The target is the Retrotransposon Copia-like N-terminal domain-containing protein from Mesangiospermae.

Target sequence, possibly a single domain of the protein: MAMSGAKFEVVKFNGEGNFGLWQTRVKDLLAQQGILKALQSTKPASMEDEDWEELQQRATGTIRLCLADDIMYHVMDLTSPREIWSKLESQFMS

Starting nanobody, numbered sequentially along the chain: QVQLQESGGGLVQAGGSLRLSCTTSGLYSEFSIFSWFRQAPGEEREFVGAISRRTGRTDYADSVKGRFTISRDNAKNTFYLQMNSLKTEDTAVYYCAAERRRRGDPGKWITYWGQGTQVTVSS

The predicted pose of the binder on its target:
Amino acid sequence: MAMSGAKFEVVKFNGEGNFGLWQTRVKDLLAQQGILKALQSTKPASMEDEDWEELQQRATGTIRLCLADDIMYHVMDLTSPREIWSKLESQFMS
Amino acid sequence: QVQLQESGGGLVQAGGSLRLSCTTSGLYSEFSIFSWFRQAPGEEREFVGAISRRTGRTDYADSVKGRFTISRDNAKNTFYLQMNSLKTEDTAVYYCAAERRRRGDPGKWITYWGQGTQVTVSS
């Protein structure tokens, strides 16, 4: 049985507070997971399509876990981490 | 002018079902996401679920998954919340909402809200 709270606590952005700080923390999380590359606009030429798709899905999942429900639904149609990231930037960066 | 209007609220016994409707009067084809929220007395408004107009993809709060279903009828400019297996905890004012992309800044959105409809679930 997993211990309560430790690995499943995520910083959830609710539309208030410091968006830039939230972004930094999510990037650090993606880096710790080894999937920060998922935020690139295009697949690296040396990467197989299947591996890129898996990376995309993992990063999308991580980003969604860092969003409160009333923010997450605005990006529910987006399956690319880059697209999700860019839409949030457009909404919350001044 | 854009208006959203909920209908279908009312009193129902626990275990029962209700179907809420939200009709829009303008901009329907410009909306990207339709959503439902609810607010119980003394609580903050909470997300219930959403549906994409373009793709039909849905998302639901954990508290309603498997019991509530959102759908849309583009021909009637209407979207719906089908609520099954209702619990007393589902008692709230239910609000529909729709969003579109802000002109001049396509990453930003504008949300339009309905007036709310009361759903009361009795034991």

Every structure and binding outcome described here is computed rather than measured.

## Trial 1: Glu99Ser

Glu99Ser in the binder's CDR3 is predicted to weaken binding greatly. In the starting design, which is the first baseline, Glu99 hydrogen-bonds to the target's His74 and lies against it. The variant cannot be placed reliably on the target, so its contacts are unknown. Serine is probably too short to reach the histidine, and it lacks the carboxylate that suits an imidazole partner. Glu99 stays.

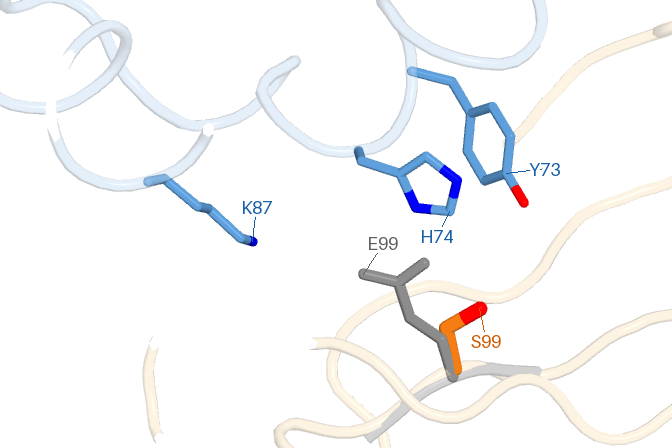
Glu99Ser, overlaid on the baseline pose near the target's Tyr73, His74 and Lys87, with the old side chain in gray, the new one in orange and target residues in blue. Dashes in these pictures mark polar contacts in a single prediction; a bond that most other predictions lack is treated as absent in the text.

## Trial 2: Ala50Trp

Carrying Ala50Trp in CDR2, the binder forms a far weaker predicted interaction than the baseline does. Ala50 rests against the target's Tyr73, a helix residue also contacted by the binder's Ile33, Ser35, Phe37 and Phe47. No dependable pose emerges with tryptophan. The likely reason is crowding, since a methyl group leaves room for the tyrosine ring that an indole would occupy. Alanine is retained.

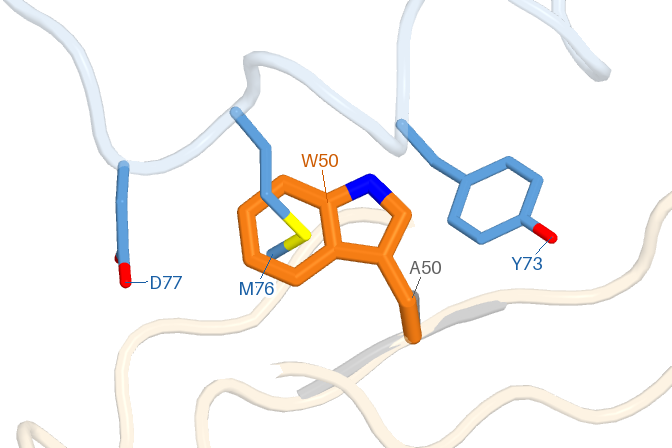
Ala50Trp, overlaid on the baseline pose beside the target's Tyr73, Met76 and Asp77.

## Trial 3: Lys108Leu

After Lys108Leu in CDR3, the modelled interface is about as stable as before. Lys108 lies against the target's Ser90, which leucine only grazes. Elsewhere, the binder's Arg101 gains a salt bridge to the target's Glu83, and Trp109 a backbone hydrogen bond to Ser90. The binder's Ser35, Phe47 and Glu99 lose their packing against Tyr73, Asp69 and His74, respectively. These gains and losses may cancel, and the edit is not kept.

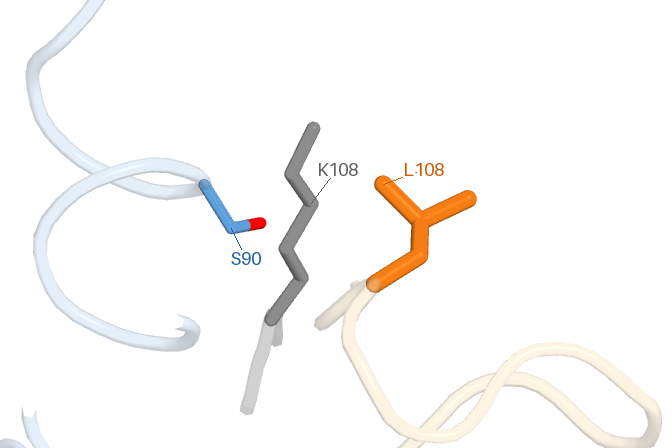
Lys108Leu beside the target's Ser90, with the old binder overlaid on the new pose.

## Trial 4: Trp109Gln

Trp109Gln in CDR3 seems, in the prediction, to hurt binding severely. Trp109 spreads across the target's His74, Lys87, Gln91 and Phe92, hydrogen-bonding to His74 and, through its backbone, to Gln91. With glutamine, the model finds no convincing placement for the binder. An amide can still donate a hydrogen bond, but presumably cannot replace the broad, flat surface of the indole. Trp109 remains.

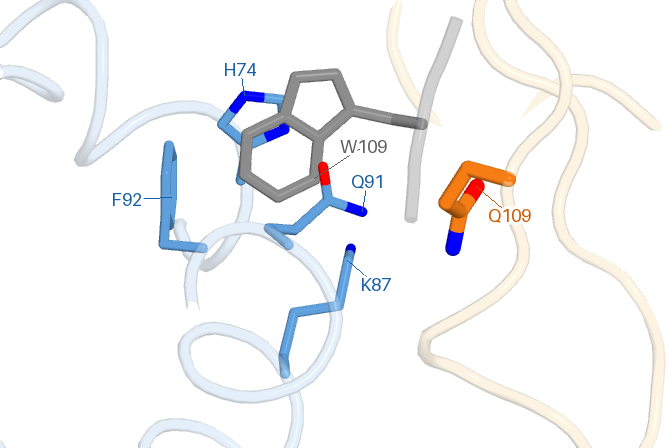
Trp109Gln with the target's His74, Lys87, Gln91 and Phe92.

## Trial 5: Ile51His

Relative to the baseline, Ile51His in CDR2 is predicted to be beneficial for binding. Both residues only brush the target's Met76, so direct contact does not explain the gain. Nearby, the binder's Arg54 forms a salt bridge with the target's Asp77, and Thr55 settles against that same loop residue. Histidine may therefore act by repositioning CDR2. The binder's Arg101 also comes close to the target's Lys87, a potentially repulsive pairing. This variant becomes the baseline.

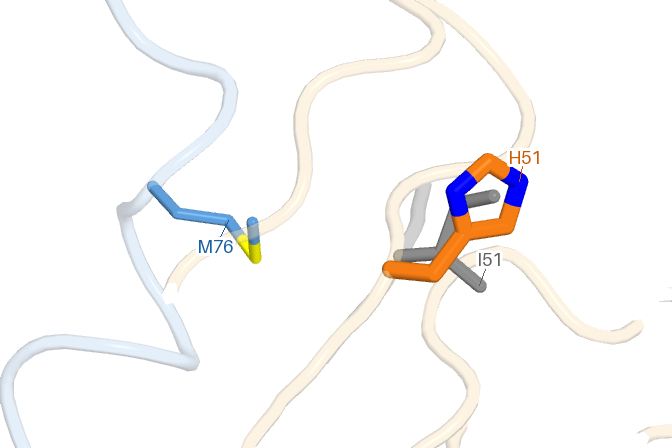
Ile51His near the target's Met76.

## Trial 6: Asp105Asn

The Asp105Asn variant's predicted grip on the target is no tighter or looser than before. This CDR3 position makes no consistent contact with the target as either aspartate or asparagine. Removing the charge while keeping the shape apparently matters little for a side chain without a partner. The baseline is unchanged.

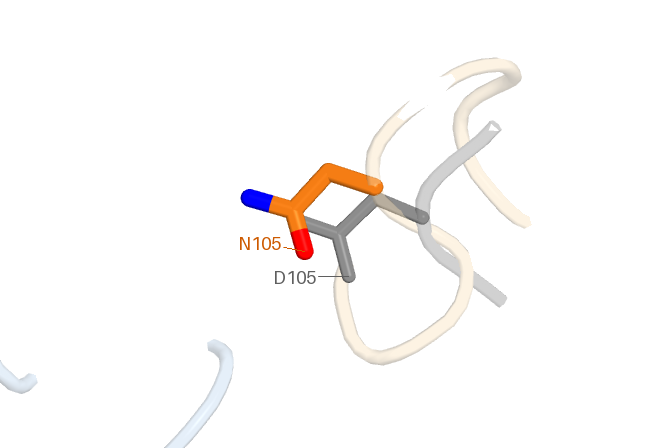
Asp105Asn, with no target residue near enough to be drawn.

## Trial 7: Arg57Lys

Arg57Lys in the binder's CDR2 leaves predicted binding essentially as is. Arg57 leans on the target's Met76 and sits close to the similarly charged Arg64. Lysine gives up the methionine contact, as does the binder's Asp59, but remains near Arg64. Because both residues are positive, the trial does not show whether relieving that repulsion would help. Arg57 stays.

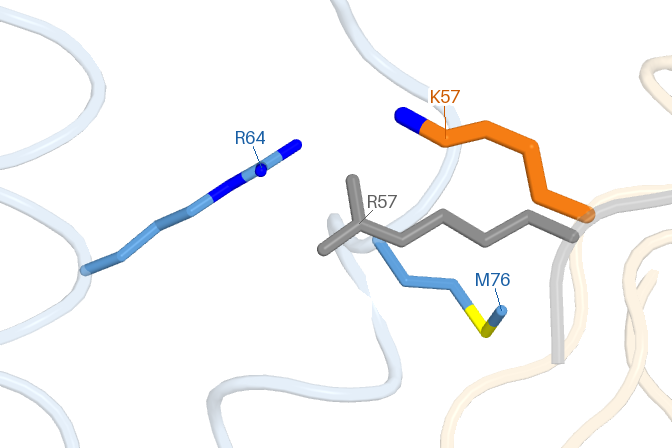
Arg57Lys with the target's Arg64 and Met76.

## Trial 8: Asp59Asn

With Asp59Asn, at the edge of CDR2, the computed interaction is much weaker than the baseline's. Asp59 sits against the target's Met76, while the asparagine variant yields no trustworthy pose. The two side chains are almost the same size, and the aspartate has no salt bridge to the target to lose, so the contacts do not account for so large a drop. The edit is discarded.

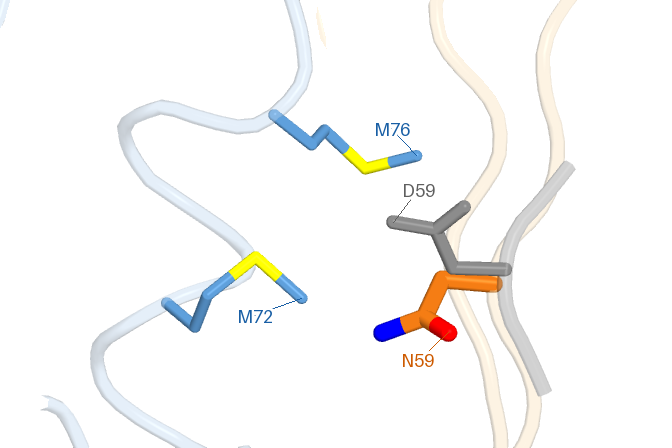
Asp59Asn with the target's Met72 and Met76.

## Trial 9: Thr58His

The predicted interface after Thr58His in CDR2 is roughly as stable as before. Threonine and histidine alike make only glancing contact with the target's Met76, and the neighbouring binder residue Asp59 loses its contact with that methionine. Position 58 appears peripheral enough to accept a ring without profiting from it. Thr58 is retained.

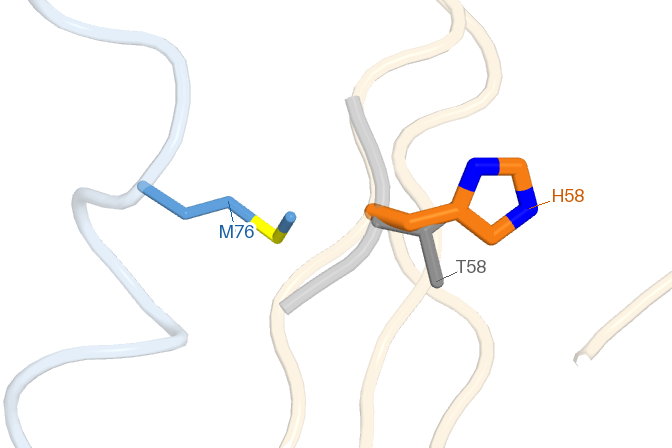
Thr58His near the target's Met76.

## Trial 10: Trp109Phe

Trp109Phe in CDR3 seems to hurt predicted binding. Phenylalanine still covers the target's His74, Lys87 and Gln91, but no longer reaches Phe92. The hydrogen bond to His74 and the backbone bond to Gln91 also disappear. The binder's Arg101 is no longer close to Lys87, though any relief is evidently insufficient. The milder loss than with glutamine suggests that an aromatic ring does part of tryptophan's job. The edit is rejected.

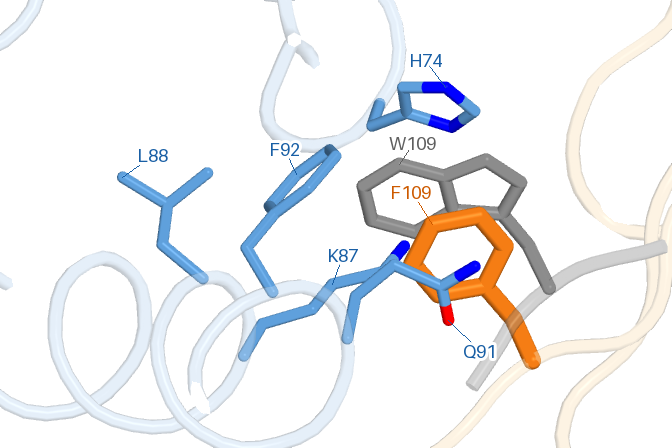
Trp109Phe among the target's His74, Lys87, Leu88, Gln91 and Phe92.

## Trial 11: Trp109Tyr

Trp109Tyr is expected to be detrimental to binding relative to the baseline. Tyrosine keeps the packing against the target's Lys87 and Gln91, but loses His74, Phe92 and the backbone bond to Gln91. The binder's Gly107 gains a backbone hydrogen bond to Ser90, while Ser52 loses its bond to Asp77, and Phe47 and Glu99 stop packing against Asp69 and His74.

The hydroxyl does not stand in for the indole NH. Taken together, the substitutions at 109 suggest that this patch needs both tryptophan's breadth and its well-placed donor, and Trp109 stays.

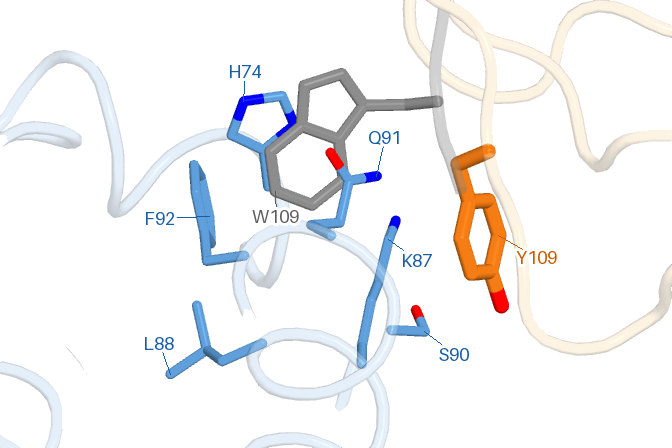
Trp109Tyr among the target's His74, Lys87, Leu88, Ser90, Gln91 and Phe92.

## Trial 12: Arg101Ser

The Arg101Ser variant's modelled grip on the target is tighter than before. In the baseline, this CDR3 arginine lies near the target's Lys87, bringing positive charges together. Serine makes no persistent target contact in this comparison, so the gain plausibly comes from removing repulsion. The edit joins Ile51His in the new baseline.

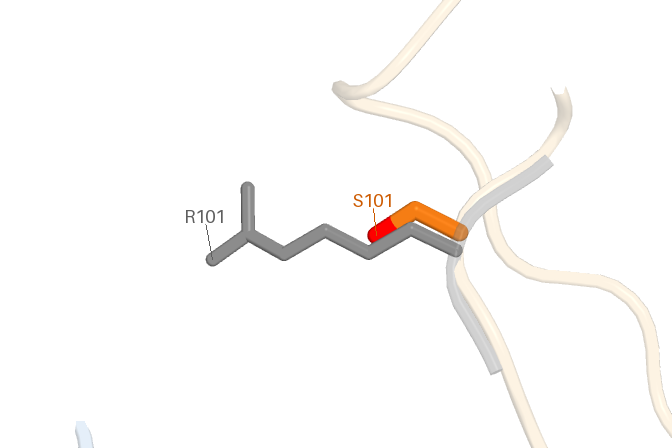
Arg101Ser, with no target residue near enough to be drawn.

## Trial 13: Asp59Trp

Asp59Trp in the binder leaves predicted binding about where it is. Tryptophan lies against the target's Met76, just as aspartate does, and its extra bulk finds no new partner. Since this edit also removes the negative charge, a simple need for an acid cannot explain the Asp59Asn result, which remains unaccounted for. The baseline keeps Asp59.

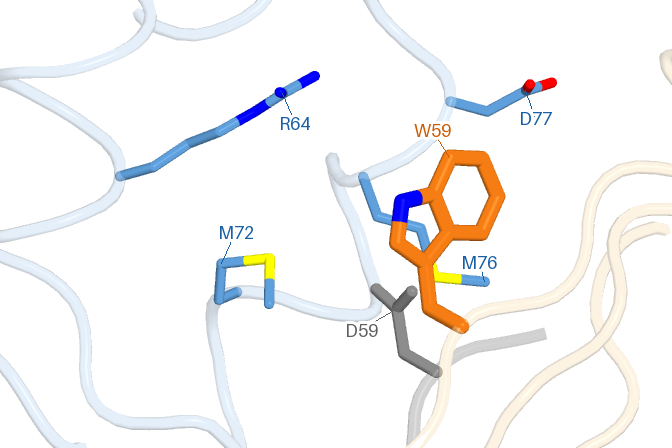
Asp59Trp with the target's Arg64, Met72, Met76 and Asp77.

## Trial 14: Thr55Pro

Carrying Thr55Pro in CDR2, the binder forms a predicted interaction on a par with the baseline's. Proline keeps threonine's contact with the target's Asp77 and adds Thr79. The binder's Ser32 gains a hydrogen bond to Asp77 as Ser52 loses one, Ile33 gains contact with Met76 and Asp77, and Lys108 leaves Ser90. The target's loop seems to exchange partners with no net benefit, and the edit is not adopted.

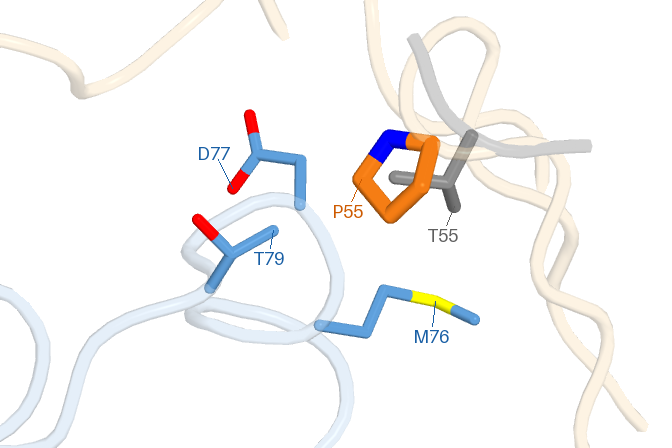
Thr55Pro with the target's Met76, Asp77 and Thr79, the old binder overlaid on the new pose.

## Trial 15: Gly107His

Following Gly107His in CDR3, the interface is computed to be about as stable as before. Glycine only skims the target's Lys87 and Ser90, whereas histidine rests against Lys87. The adjacent binder residue Lys108 meanwhile loses contact with Gln91, which may offset the gain along this helix. Gly107 remains.

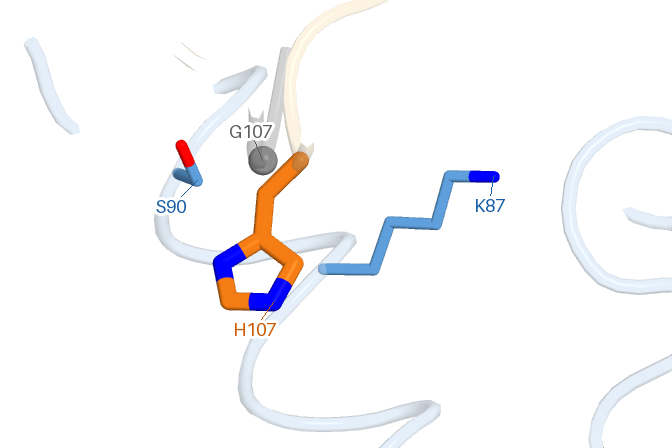
Gly107His with the target's Lys87 and Ser90.

## Trial 16: Arg54His

Arg54His in CDR2 seems binding-neutral in the prediction. In the current baseline, Arg54 hydrogen-bonds to the backbone of the target's Asp77. The shorter histidine scarcely reaches that residue, while the binder's Ile33 gains contact with Met76. The arginine's bond is apparently either dispensable or balanced by the new packing. The edit is not carried forward.

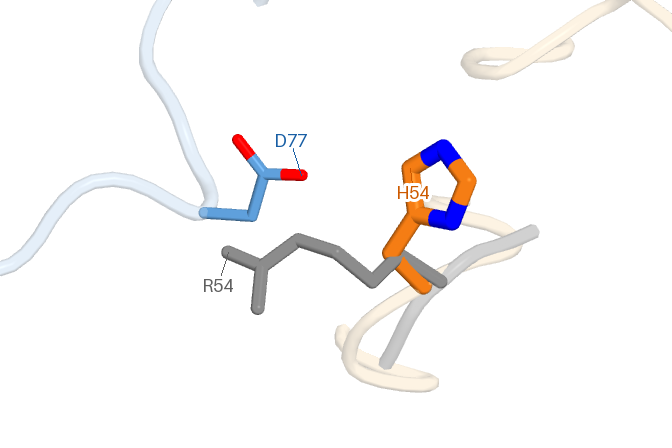
Arg54His near the target's Asp77.

## Trial 17: Arg102Ser

Against the baseline, Arg102Ser in CDR3 is predicted to benefit binding. Arg102 has no lasting contact with the target, but serine hydrogen-bonds to the backbone of His74 and fits against Leu78 and Lys87. The binder's Ile33 also gains contact with Met76 and Asp77, and Asp59 with Met72, while Lys108 loses Ser90. A small, neutral side chain probably lets CDR3 settle into a space that suits a long, positive one poorly. This variant becomes the baseline.

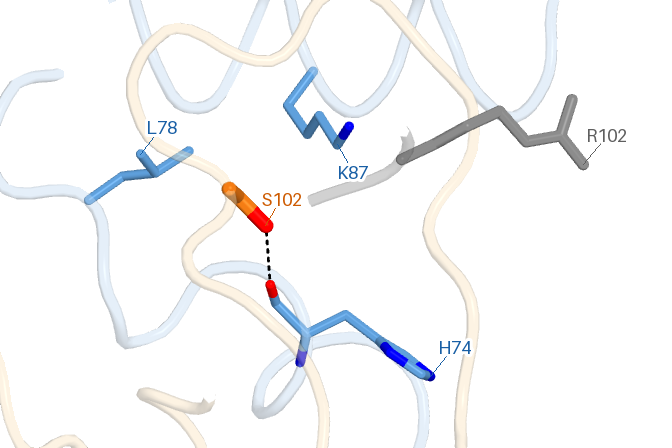
Arg102Ser with the target's His74, Leu78 and Lys87, the old binder overlaid on the new pose.

## Trial 18: Arg103Asp

The Arg103Asp variant's predicted hold on the target is looser than before. This CDR3 arginine lightly touches the target's Leu78 and Glu83, and aspartate keeps neither contact. The binder's Lys108 regains Ser90, but Ile33 loses Asp77, Asp59 loses Met72, and Glu99 loses a hydrogen bond to Tyr73. Reversing the charge near the acidic Glu83 may unsettle the loop, although such faint original contacts make this uncertain. Arg103 stays.

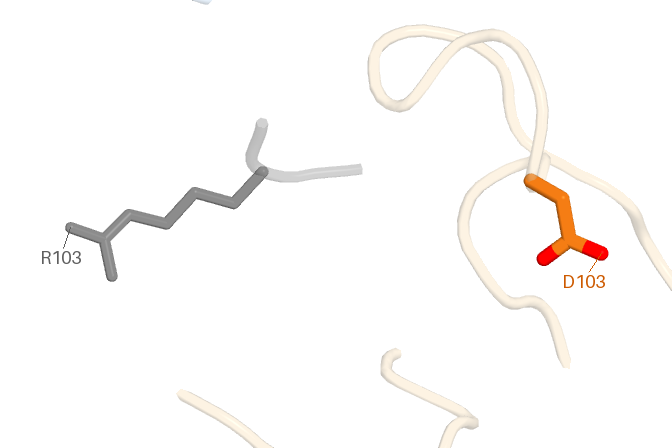
Arg103Asp, with the old binder overlaid on the new pose and no target residue near enough to be drawn.

## The resulting design

The best design carries Ile51His, Arg101Ser and Arg102Ser. It is predicted to bind far better than the starting nanobody, with moderate confidence in the modelled interface.

Final sequence: QVQLQESGGGLVQAGGSLRLSCTTSGLYSEFSIFSWFRQAPGEEREFVGAHSRRTGRTDYADSVKGRFTISRDNAKNTFYLQMNSLKTEDTAVYYCAAERSSRGDPGKWITYWGQGTQVTVSS

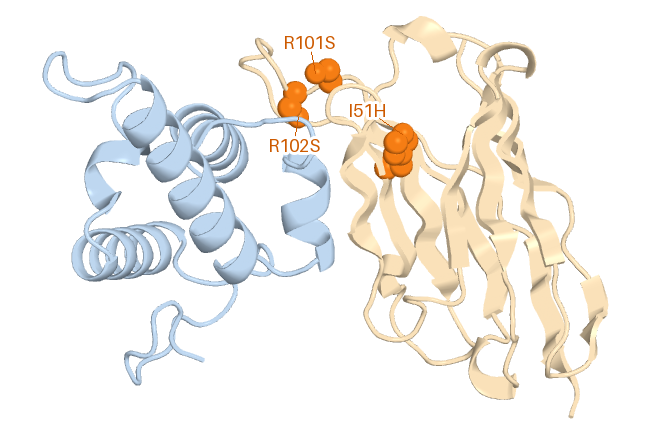
The whole final complex, with the target in pale blue, the binder in pale orange and the side chains that differ from the start as orange spheres.

## What this target wants

The predictions favor a binder built around the target's Tyr73 and His74. Tyr73 is met by the binder's Ile33, Ser35, Phe37, Phe47 and Ala50, and position 50 probably needs to stay small. His74 takes hydrogen bonds from Glu99 and Trp109, with the tryptophan also covering Lys87, Leu88, Gln91 and Phe92. A long acidic side chain at 99 and an indole at 109 are preferred to every alternative tried.

Along the target's Met76 and Asp77 loop, the models favor nonpolar contact from Ile33 and Ala50, together with hydrogen bonds from Ser32, Arg54, Thr55 and, in the final complex, Ser101. Histidine is preferred at binder position 51, probably for an indirect reason. At 101 and 102, near the target's Lys87, small neutral serines are favored over arginines. The substitutions tried at 54, 55, 57, 58, 105, 107 and 108 make little predicted difference.

The predictions argue against shortening Glu99, putting bulk at 50, replacing Trp109 or crowding the target's Lys87 with arginine. They also disfavor aspartate at 103, so removing positive charge from CDR3 is not a general recipe, and they disfavor asparagine at 59, even though tryptophan is tolerated there.